Researcher: The target is the Activator of Hsp90 ATPase homologue 1/2-like C-terminal domain-containing protein, from bacteria.

Target sequence: MNDQLSMFGEPENKPAQKLTKASLSKTIPVSAEKLYDRWLIPTFAGNWMFGEHMGDDGVGDMNNEVRPGGAFNYTVIRKGCEIVCSGEYEVIDRPNRLSFSWLENGEQTGLSAVEIQLEQAEEKTKLRVTLHVDRAIADDPSPIKQEWELRCKRLAAQLSRV

Starting minibinder: MTLLEIFELLRKINTQEIDILAKIYNFLQEQVEEIIKKNKGKNEEILKELKKAYKEVADALEEQISKNMEGVRLYRELIEKAKQ

Computed backbone of the complex, before any changes:
Amino acid sequence: MNDQLSMFGEPENKPAQKLTKASLSKTIPVSAEKLYDRWLIPTFAGNWMFGEHMGDDGVGDMNNEVRPGGAFNYTVIRKGCEIVCSGEYEVIDRPNRLSFSWLENGEQTGLSAVEIQLEQAEEKTKLRVTLHVDRAIADDPSPIKQEWELRCKRLAAQLSRV
Amino acid sequence: MTLLEIFELLRKINTQEIDILAKIYNFLQEQVEEIIKKNKGKNEEILKELKKAYKEVADALEEQISKNMEGVRLYRELIEKAKQ
């Protein structure tokens, strides 16, 4: 954020949000309902969203209130430190669409929202993940996209087992 | 107990069941994958039977979890209506 103070001691401009989108997709051989619920069941989501593939040491408490405006939080142990990943749901349209905000320890990371869209054709479902990134906080969205690519790779593996 | 308290209890029961079943599912998946890995290249007919049996149990767990998720959605809706 570039703050330039005017002669009145206040910034002349509030920083404009530098919103951008990054997207990824995967086709997974499961129903849309099953794939959707893997985002909402904490014991499942905790295993694909966090863990060794993300460099985490462990996952602790998990709480989830699945309704518009409902909150979720996951306590993650990363390099000996506790990080609370949290957010609020905005769109819940099972099994087609889900969206939620994202905070770490109550603070913005640059990832402002995650949106998923599911489209089932026969026995396969295309998952599209849209990451809403505020570049004023995270100038380069690429690391955020890479994190979610790792998460979605693990999600697909969780669902494509043996 | 009030009607609201009953709906909250039923929602919590369904949530606890989902948690337990998901933990069982995760554990079984891990054990079966480890057994298959350790026996790669041998006992392939027995491993095929194991995979089939595991799939049946996994499908049953998924079905029950789905029913519990429907219950959670129902009672959350009823809780919101009761607050009106």

Modeller: All structures and binding effects here come from computation, not measurement.

Researcher: The first candidate combines A22R, Y25V and N26Y in the binder's first helix. How does it fare?

Modeller: All three original residues lie against target Phe44, with Ala22 also touching target Thr43 and Asn26 hydrogen-bonding to its backbone. The combination is predicted to be highly deleterious. No reliable bound arrangement emerges. Larger side chains at 22 and 26 may crowd the surface, but the effects cannot be separated.

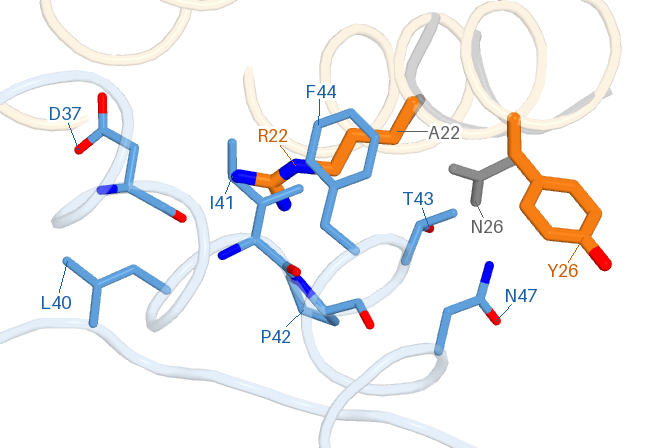
A22R and N26Y overlaid on the earlier pose near target Thr43 and Phe44, with old side chains gray, new ones orange and target residues blue. Here and below, any dashes link polar atoms that lie close in one sampled model; the text counts only contacts that most of the models share.

Researcher: What about R11K with D19E?

Modeller: Binder Arg11 has no stable partner, while Asp19 hydrogen-bonds to target Thr43. This candidate ranks higher and becomes the parent sequence. Lys11 forms a salt bridge with target Glu65. Glu19 keeps the Thr43 bond, adds another to its backbone and rests against target Pro42 and Thr43. Glutamate's extra reach plausibly helps, though either mutation could be responsible.

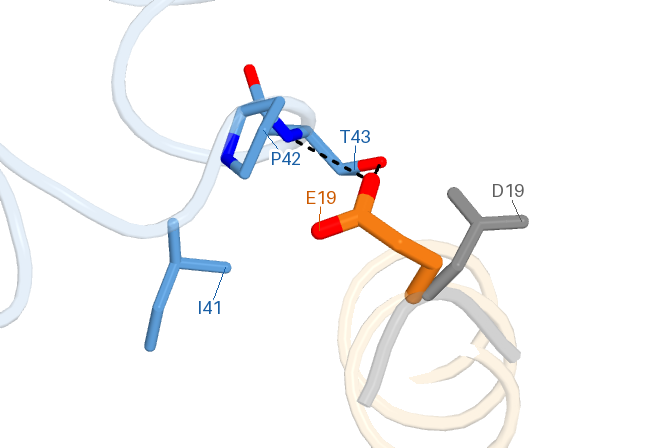
D19E beside target Ile41, Pro42 and Thr43.

Researcher: And I36R with D59G?

Modeller: Binder Ile36 sits against target Val162, and Asp59, in the second helix, pairs with target Arg161. The predicted effect is severely damaging, so the parent sequence stays. Arg36 only grazes Val162, Gly59 has no lasting contact, and the binder shifts, losing other contacts with the target's C-terminal end. Arginine may be unwelcome near Arg161, while glycine removes a salt bridge and may loosen the helix.

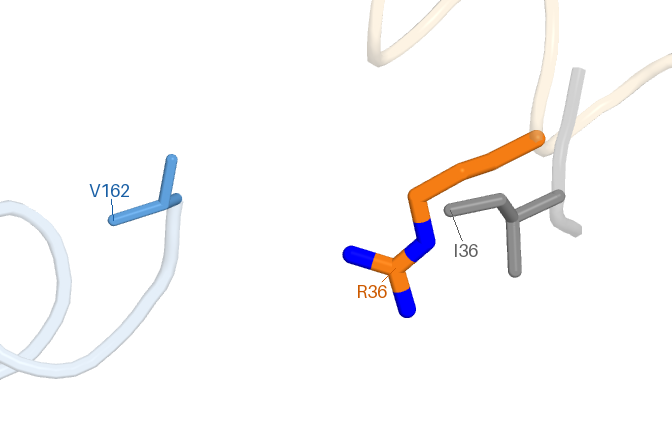
I36R beside target Val162.

Researcher: How do E30D, I46A and R73L compare?

Modeller: Binder Glu30 brushes target Asn47, Ile46 has no consistent contact, and Arg73 lies against target Arg94, positive beside positive. The set is predicted to be beneficial, and all three are carried forward. Leu73 keeps the Arg94 contact without the charge, and Asp30 forms a salt bridge with target Arg161. Both relieved repulsion and added attraction could contribute.

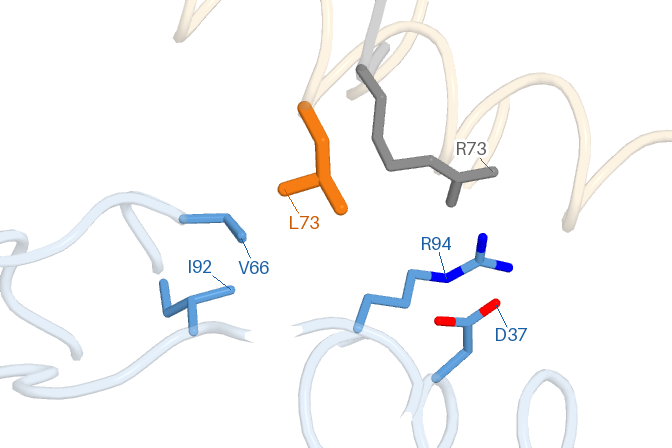
R73L among target Asp37, Val66, Ile92 and Arg94.

Researcher: What happens with Y54D and R76Y?

Modeller: Binder Tyr54 touches target Val162, and Arg76 meets target Arg67 and Pro68. The pair is predicted to be neutral and is not kept. Tyr76 spreads along the target loop from Glu65 to Arg67, but Asp54 scarcely reaches Val162, and binder Gln29 and Glu33 lose contacts with target Arg161. Gains and losses may cancel.

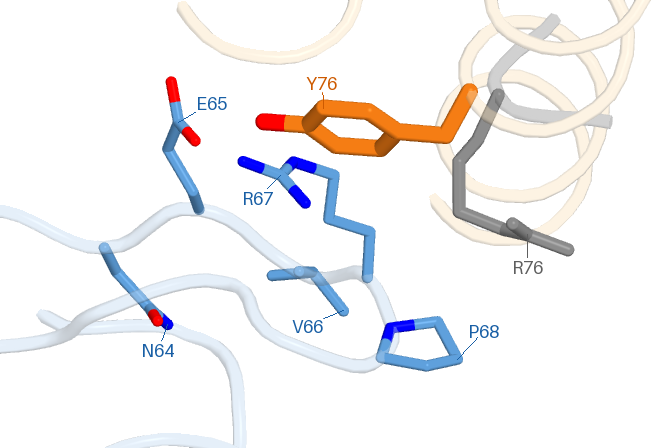
R76Y along the target loop from Asn64 to Pro68.

Researcher: Suppose the mutations are A22Q, D30Y and R76L.

Modeller: Binder Ala22 nestles against target Thr43 and Phe44, Asp30 pairs with target Arg161, and Arg76 touches target Arg67 and Pro68. This candidate ranks far lower. Gln22 hydrogen-bonds to Thr43 but leaves Phe44, and binder Ile18 and Glu19 lose contacts nearby. Tyr30 gives up the salt bridge, while Leu76 retains Arg67. Crowding at 22 is a plausible cause, alongside the lost charge pair.

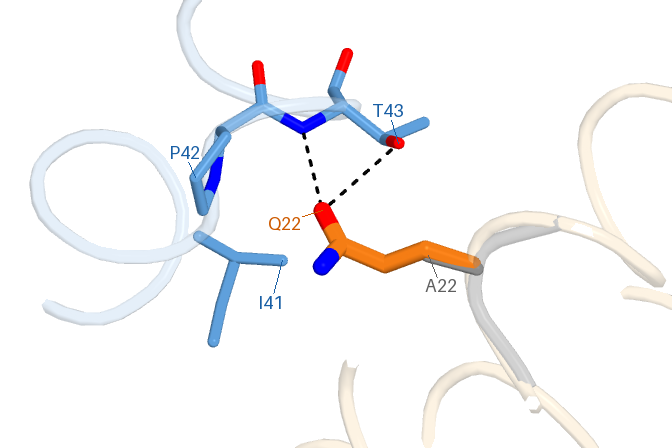
A22Q near target Ile41, Pro42 and Thr43, with the old binder overlaid on the new pose.

Researcher: What do Q29D and R76E do?

Modeller: Binder Gln29 hydrogen-bonds to target Arg161, and Arg76 rests on target Arg67 and Pro68. The mutations are predicted to be tolerated, leaving the parent sequence unchanged. Asp29 makes a salt bridge with Arg161, and Glu76 touches Arg67 without forming one. Contacts lost by binder Glu19 and Glu33 may offset the new attraction.

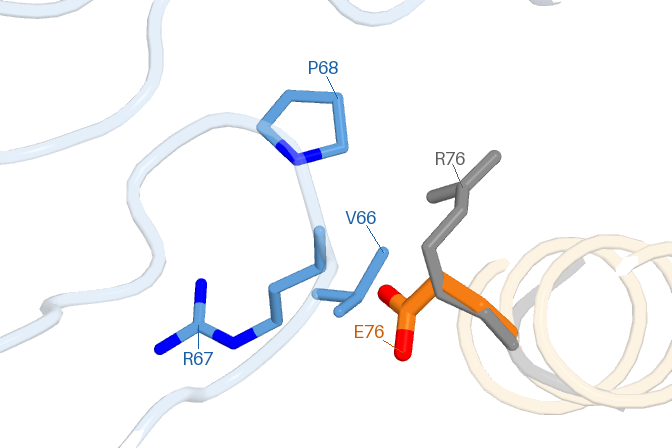
R76E beside target Val66, Arg67 and Pro68.

Researcher: And E19D with Y25M?

Modeller: Binder Glu19 touches target Pro42 and bonds to both the side chain and backbone of target Thr43, while Tyr25 leans on target Phe44. The ranking is essentially unchanged, and neither is adopted. Asp19 keeps only the side-chain bond, Met25 still covers Phe44, and binder Asn26 gains a bond to target Asn47. Glutamate's reach seems dispensable in this combination.

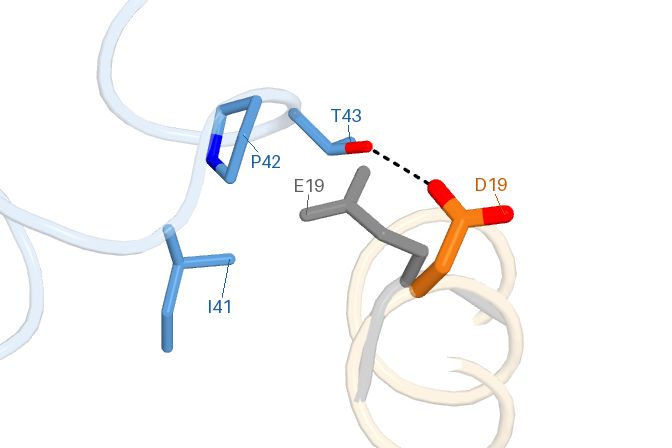
E19D next to target Ile41, Pro42 and Thr43.

Researcher: How about Q29P, S66G and A82V?

Modeller: Binder Gln29 and Ser66 hydrogen-bond to target Arg161 and Arg94 respectively, and Ala82 has no regular partner. The trio is predicted to be deleterious and is dropped. Pro29 touches Arg161 without the bond, Gly66 only skims target Asp37 and Arg94, and Val82 stays unengaged. Proline and glycine both tend to destabilize helices, which may matter more than the lost bonds.

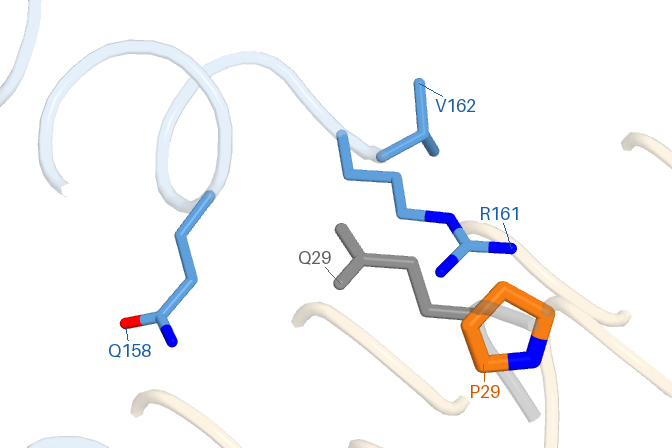
Q29P near target Gln158, Arg161 and Val162.

Researcher: What is predicted for K11I and R76A?

Modeller: In the parent sequence, Lys11 just brushes target Val66, and Arg76 lies against target Arg67 and Pro68. The pair is predicted to be advantageous, and both are carried forward. Each new side chain hardly reaches Arg67, but binder Glu8 gains a salt bridge with it, and Met69 picks up target Leu40. Removing two positive charges near Arg67 may make this loop easier to approach, although other replacements of Arg76 bring no gain in their combinations.

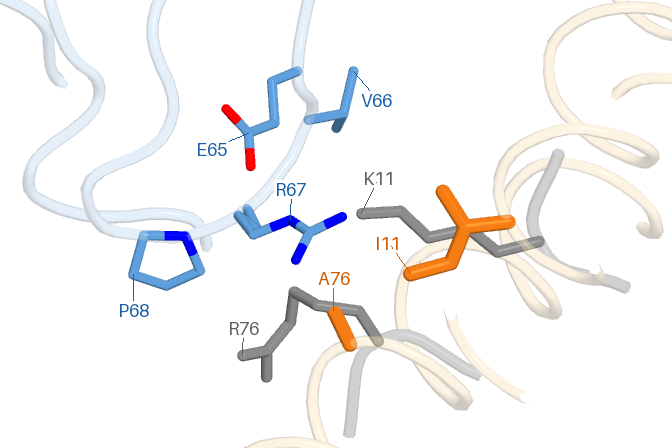
R76A and K11I beside target Glu65, Val66, Arg67 and Pro68.

Researcher: Where does A22K with D30N rank?

Modeller: Binder Ala22 contacts target Thr43 and Phe44, and Asp30 pairs with target Arg161. The candidate ranks much lower than the parent sequence. Lys22 still touches both residues, but binder Glu19 loses its hydrogen bonds to Thr43, and Asn30 trades the salt bridge for a hydrogen bond. This again suggests little room at 22, though the charge at 30 is also gone.

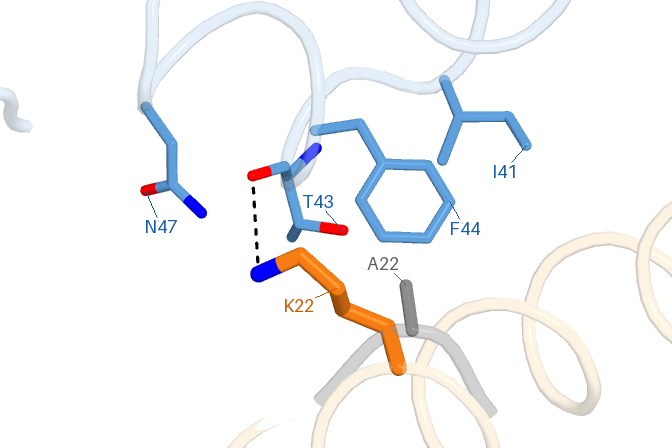
A22K among target Ile41, Thr43, Phe44 and Asn47.

Researcher: What about I11K and Y25K?

Modeller: Binder Ile11 grazes target Arg67, and Tyr25 rests on target Phe44. The prediction is neutral, so the parent sequence stands. Lys11 bonds to the backbone of target Val66, while binder Glu8 loses its salt bridge. Lys25 leaves Phe44 and sits near the like charges of target Lys34 and Arg38. The contacts do not readily explain why this costs so little.

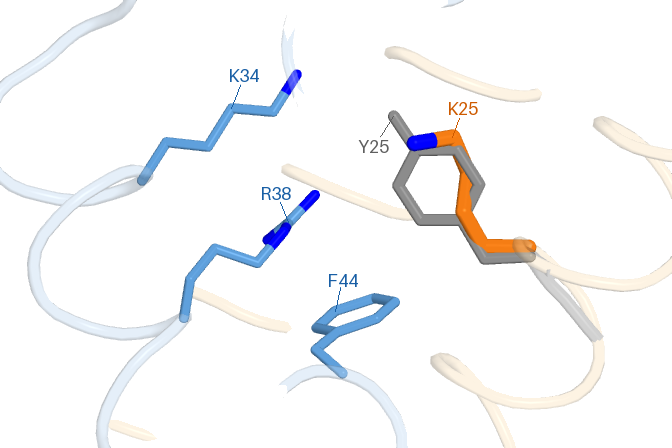
Y25K near target Lys34, Arg38 and Phe44.

Researcher: And E33F with I36T on the binder?

Modeller: Binder Glu33 forms a salt bridge with target Arg161 and bonds to the backbone of target Val162, which Ile36 lightly touches. Together they are predicted to be tolerated, but are not retained. Phe33 lies against Arg161, Thr36 has no persistent contact, and binder Gln29 moves its hydrogen bonding to the backbone of target Gln158. This end of the interface appears adaptable.

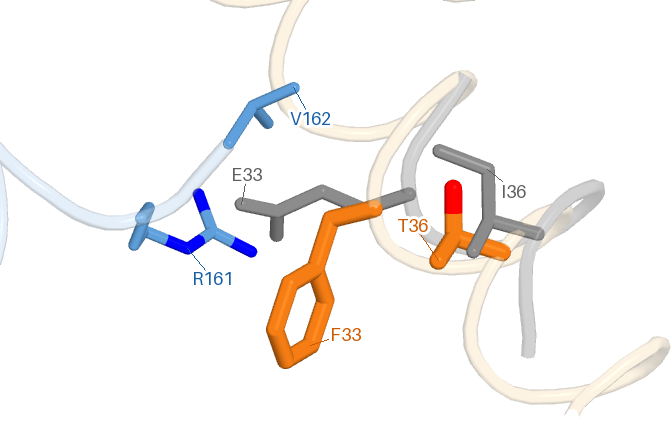
E33F and I36T beside target Arg161 and Val162.

Researcher: How do Y25M, Q29E and E70S fare?

Modeller: Binder Tyr25 touches target Phe44, Gln29 bonds to target Arg161 and the Val162 backbone, and Glu70 sits near the target's similarly charged Glu33. This candidate ranks level with the parent sequence, which stays. Met25 keeps Phe44, Glu29 pairs with Arg161, and Ser70 bonds to target Arg94. Those gains may be balanced by binder Tyr54 losing its bond to Val162 and Glu62 its salt bridge with target Lys34.

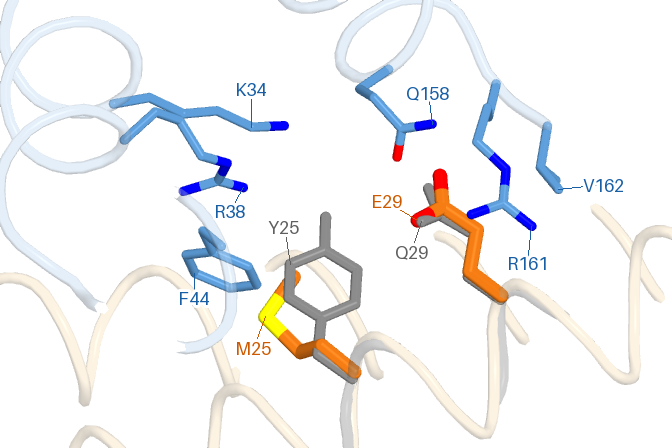
Q29E and Y25M with target Lys34, Phe44, Arg161 and Val162.

Researcher: What follows from I11Y and S66G?

Modeller: Binder Ile11 has only a glancing contact with target Arg67, and Ser66 hydrogen-bonds to target Arg94. The pair is predicted to be neutral and is left out. Tyr11 bonds to the backbone of target Val66, Gly66 loses the Arg94 bond, and binder Glu80 replaces Glu8 as Arg67's partner. Tolerance of S66G here points toward proline as the likelier problem in the Q29P candidate.

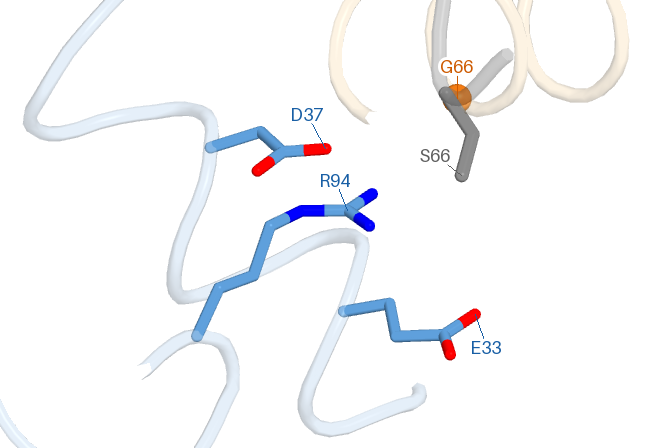
S66G near target Glu33, Asp37 and Arg94.

Researcher: And the binder mutations E33I and M69D?

Modeller: Binder Glu33 engages target Arg161 and Val162, while Met69 fits among target Asp37, Leu40, Ile41 and Arg94. This combination is predicted to be damaging and is not kept. Ile33 still touches both partners, but Asp69 retains only Arg94. The binder moves, and its Ile65 leaves target Phe44. A short, charged side chain probably suits this partly hydrophobic patch poorly, especially beside Asp37, though M69D is not isolated.

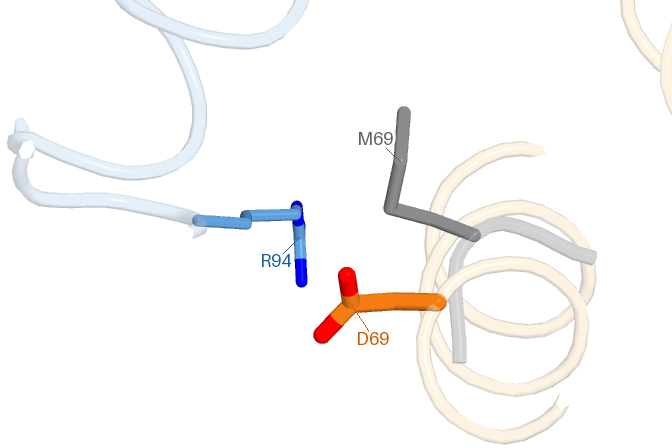
M69D beside target Arg94, with the old binder overlaid on the new pose.

Researcher: Which sequence ranks highest overall?

Modeller: The one carrying R11I, D19E, E30D, I46A, R73L and R76A relative to the start. It ranks far higher than the starting binder, and its interface is predicted with confidence.

Final sequence: MTLLEIFELLIKINTQEIEILAKIYNFLQDQVEEIIKKNKGKNEEALKELKKAYKEVADALEEQISKNMEGVLLYAELIEKAKQ

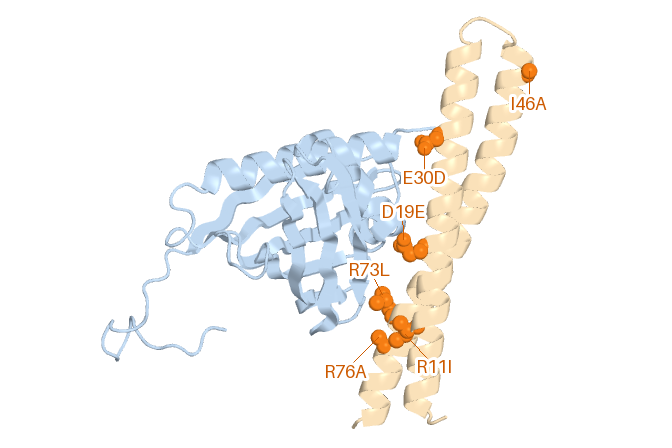
The final complex, with the target pale blue, the binder pale orange and side chains that differ from the start as orange spheres.

Researcher: What does this target want from a binder?

Modeller: The predictions favor a close fit over target Leu40 to Phe44. The binder supplies hydrophobic Ile18, Ile65 and Met69, a small Ala22, and an acidic residue at 19 that hydrogen-bonds to target Thr43. Binder Tyr25 and Asn26 also cover Phe44, although 25 accepts methionine or lysine.

Around that center, they favor acidic partners for the target's positive residues: binder Asp30 for Arg161, Glu62 for Lys34 and Arg38, and Glu8 for Arg67. The top candidate also has uncharged residues at 11, 73 and 76, near target Arg67 and Arg94. Binder positions 29 and 33 accept several chemistries.

The predictions argue against long side chains at 22, proline at 29, aspartate at 69, losing the acid at 30, and arginine at 36 combined with glycine at 59. Because every candidate carries several mutations, each single-position preference remains an inference.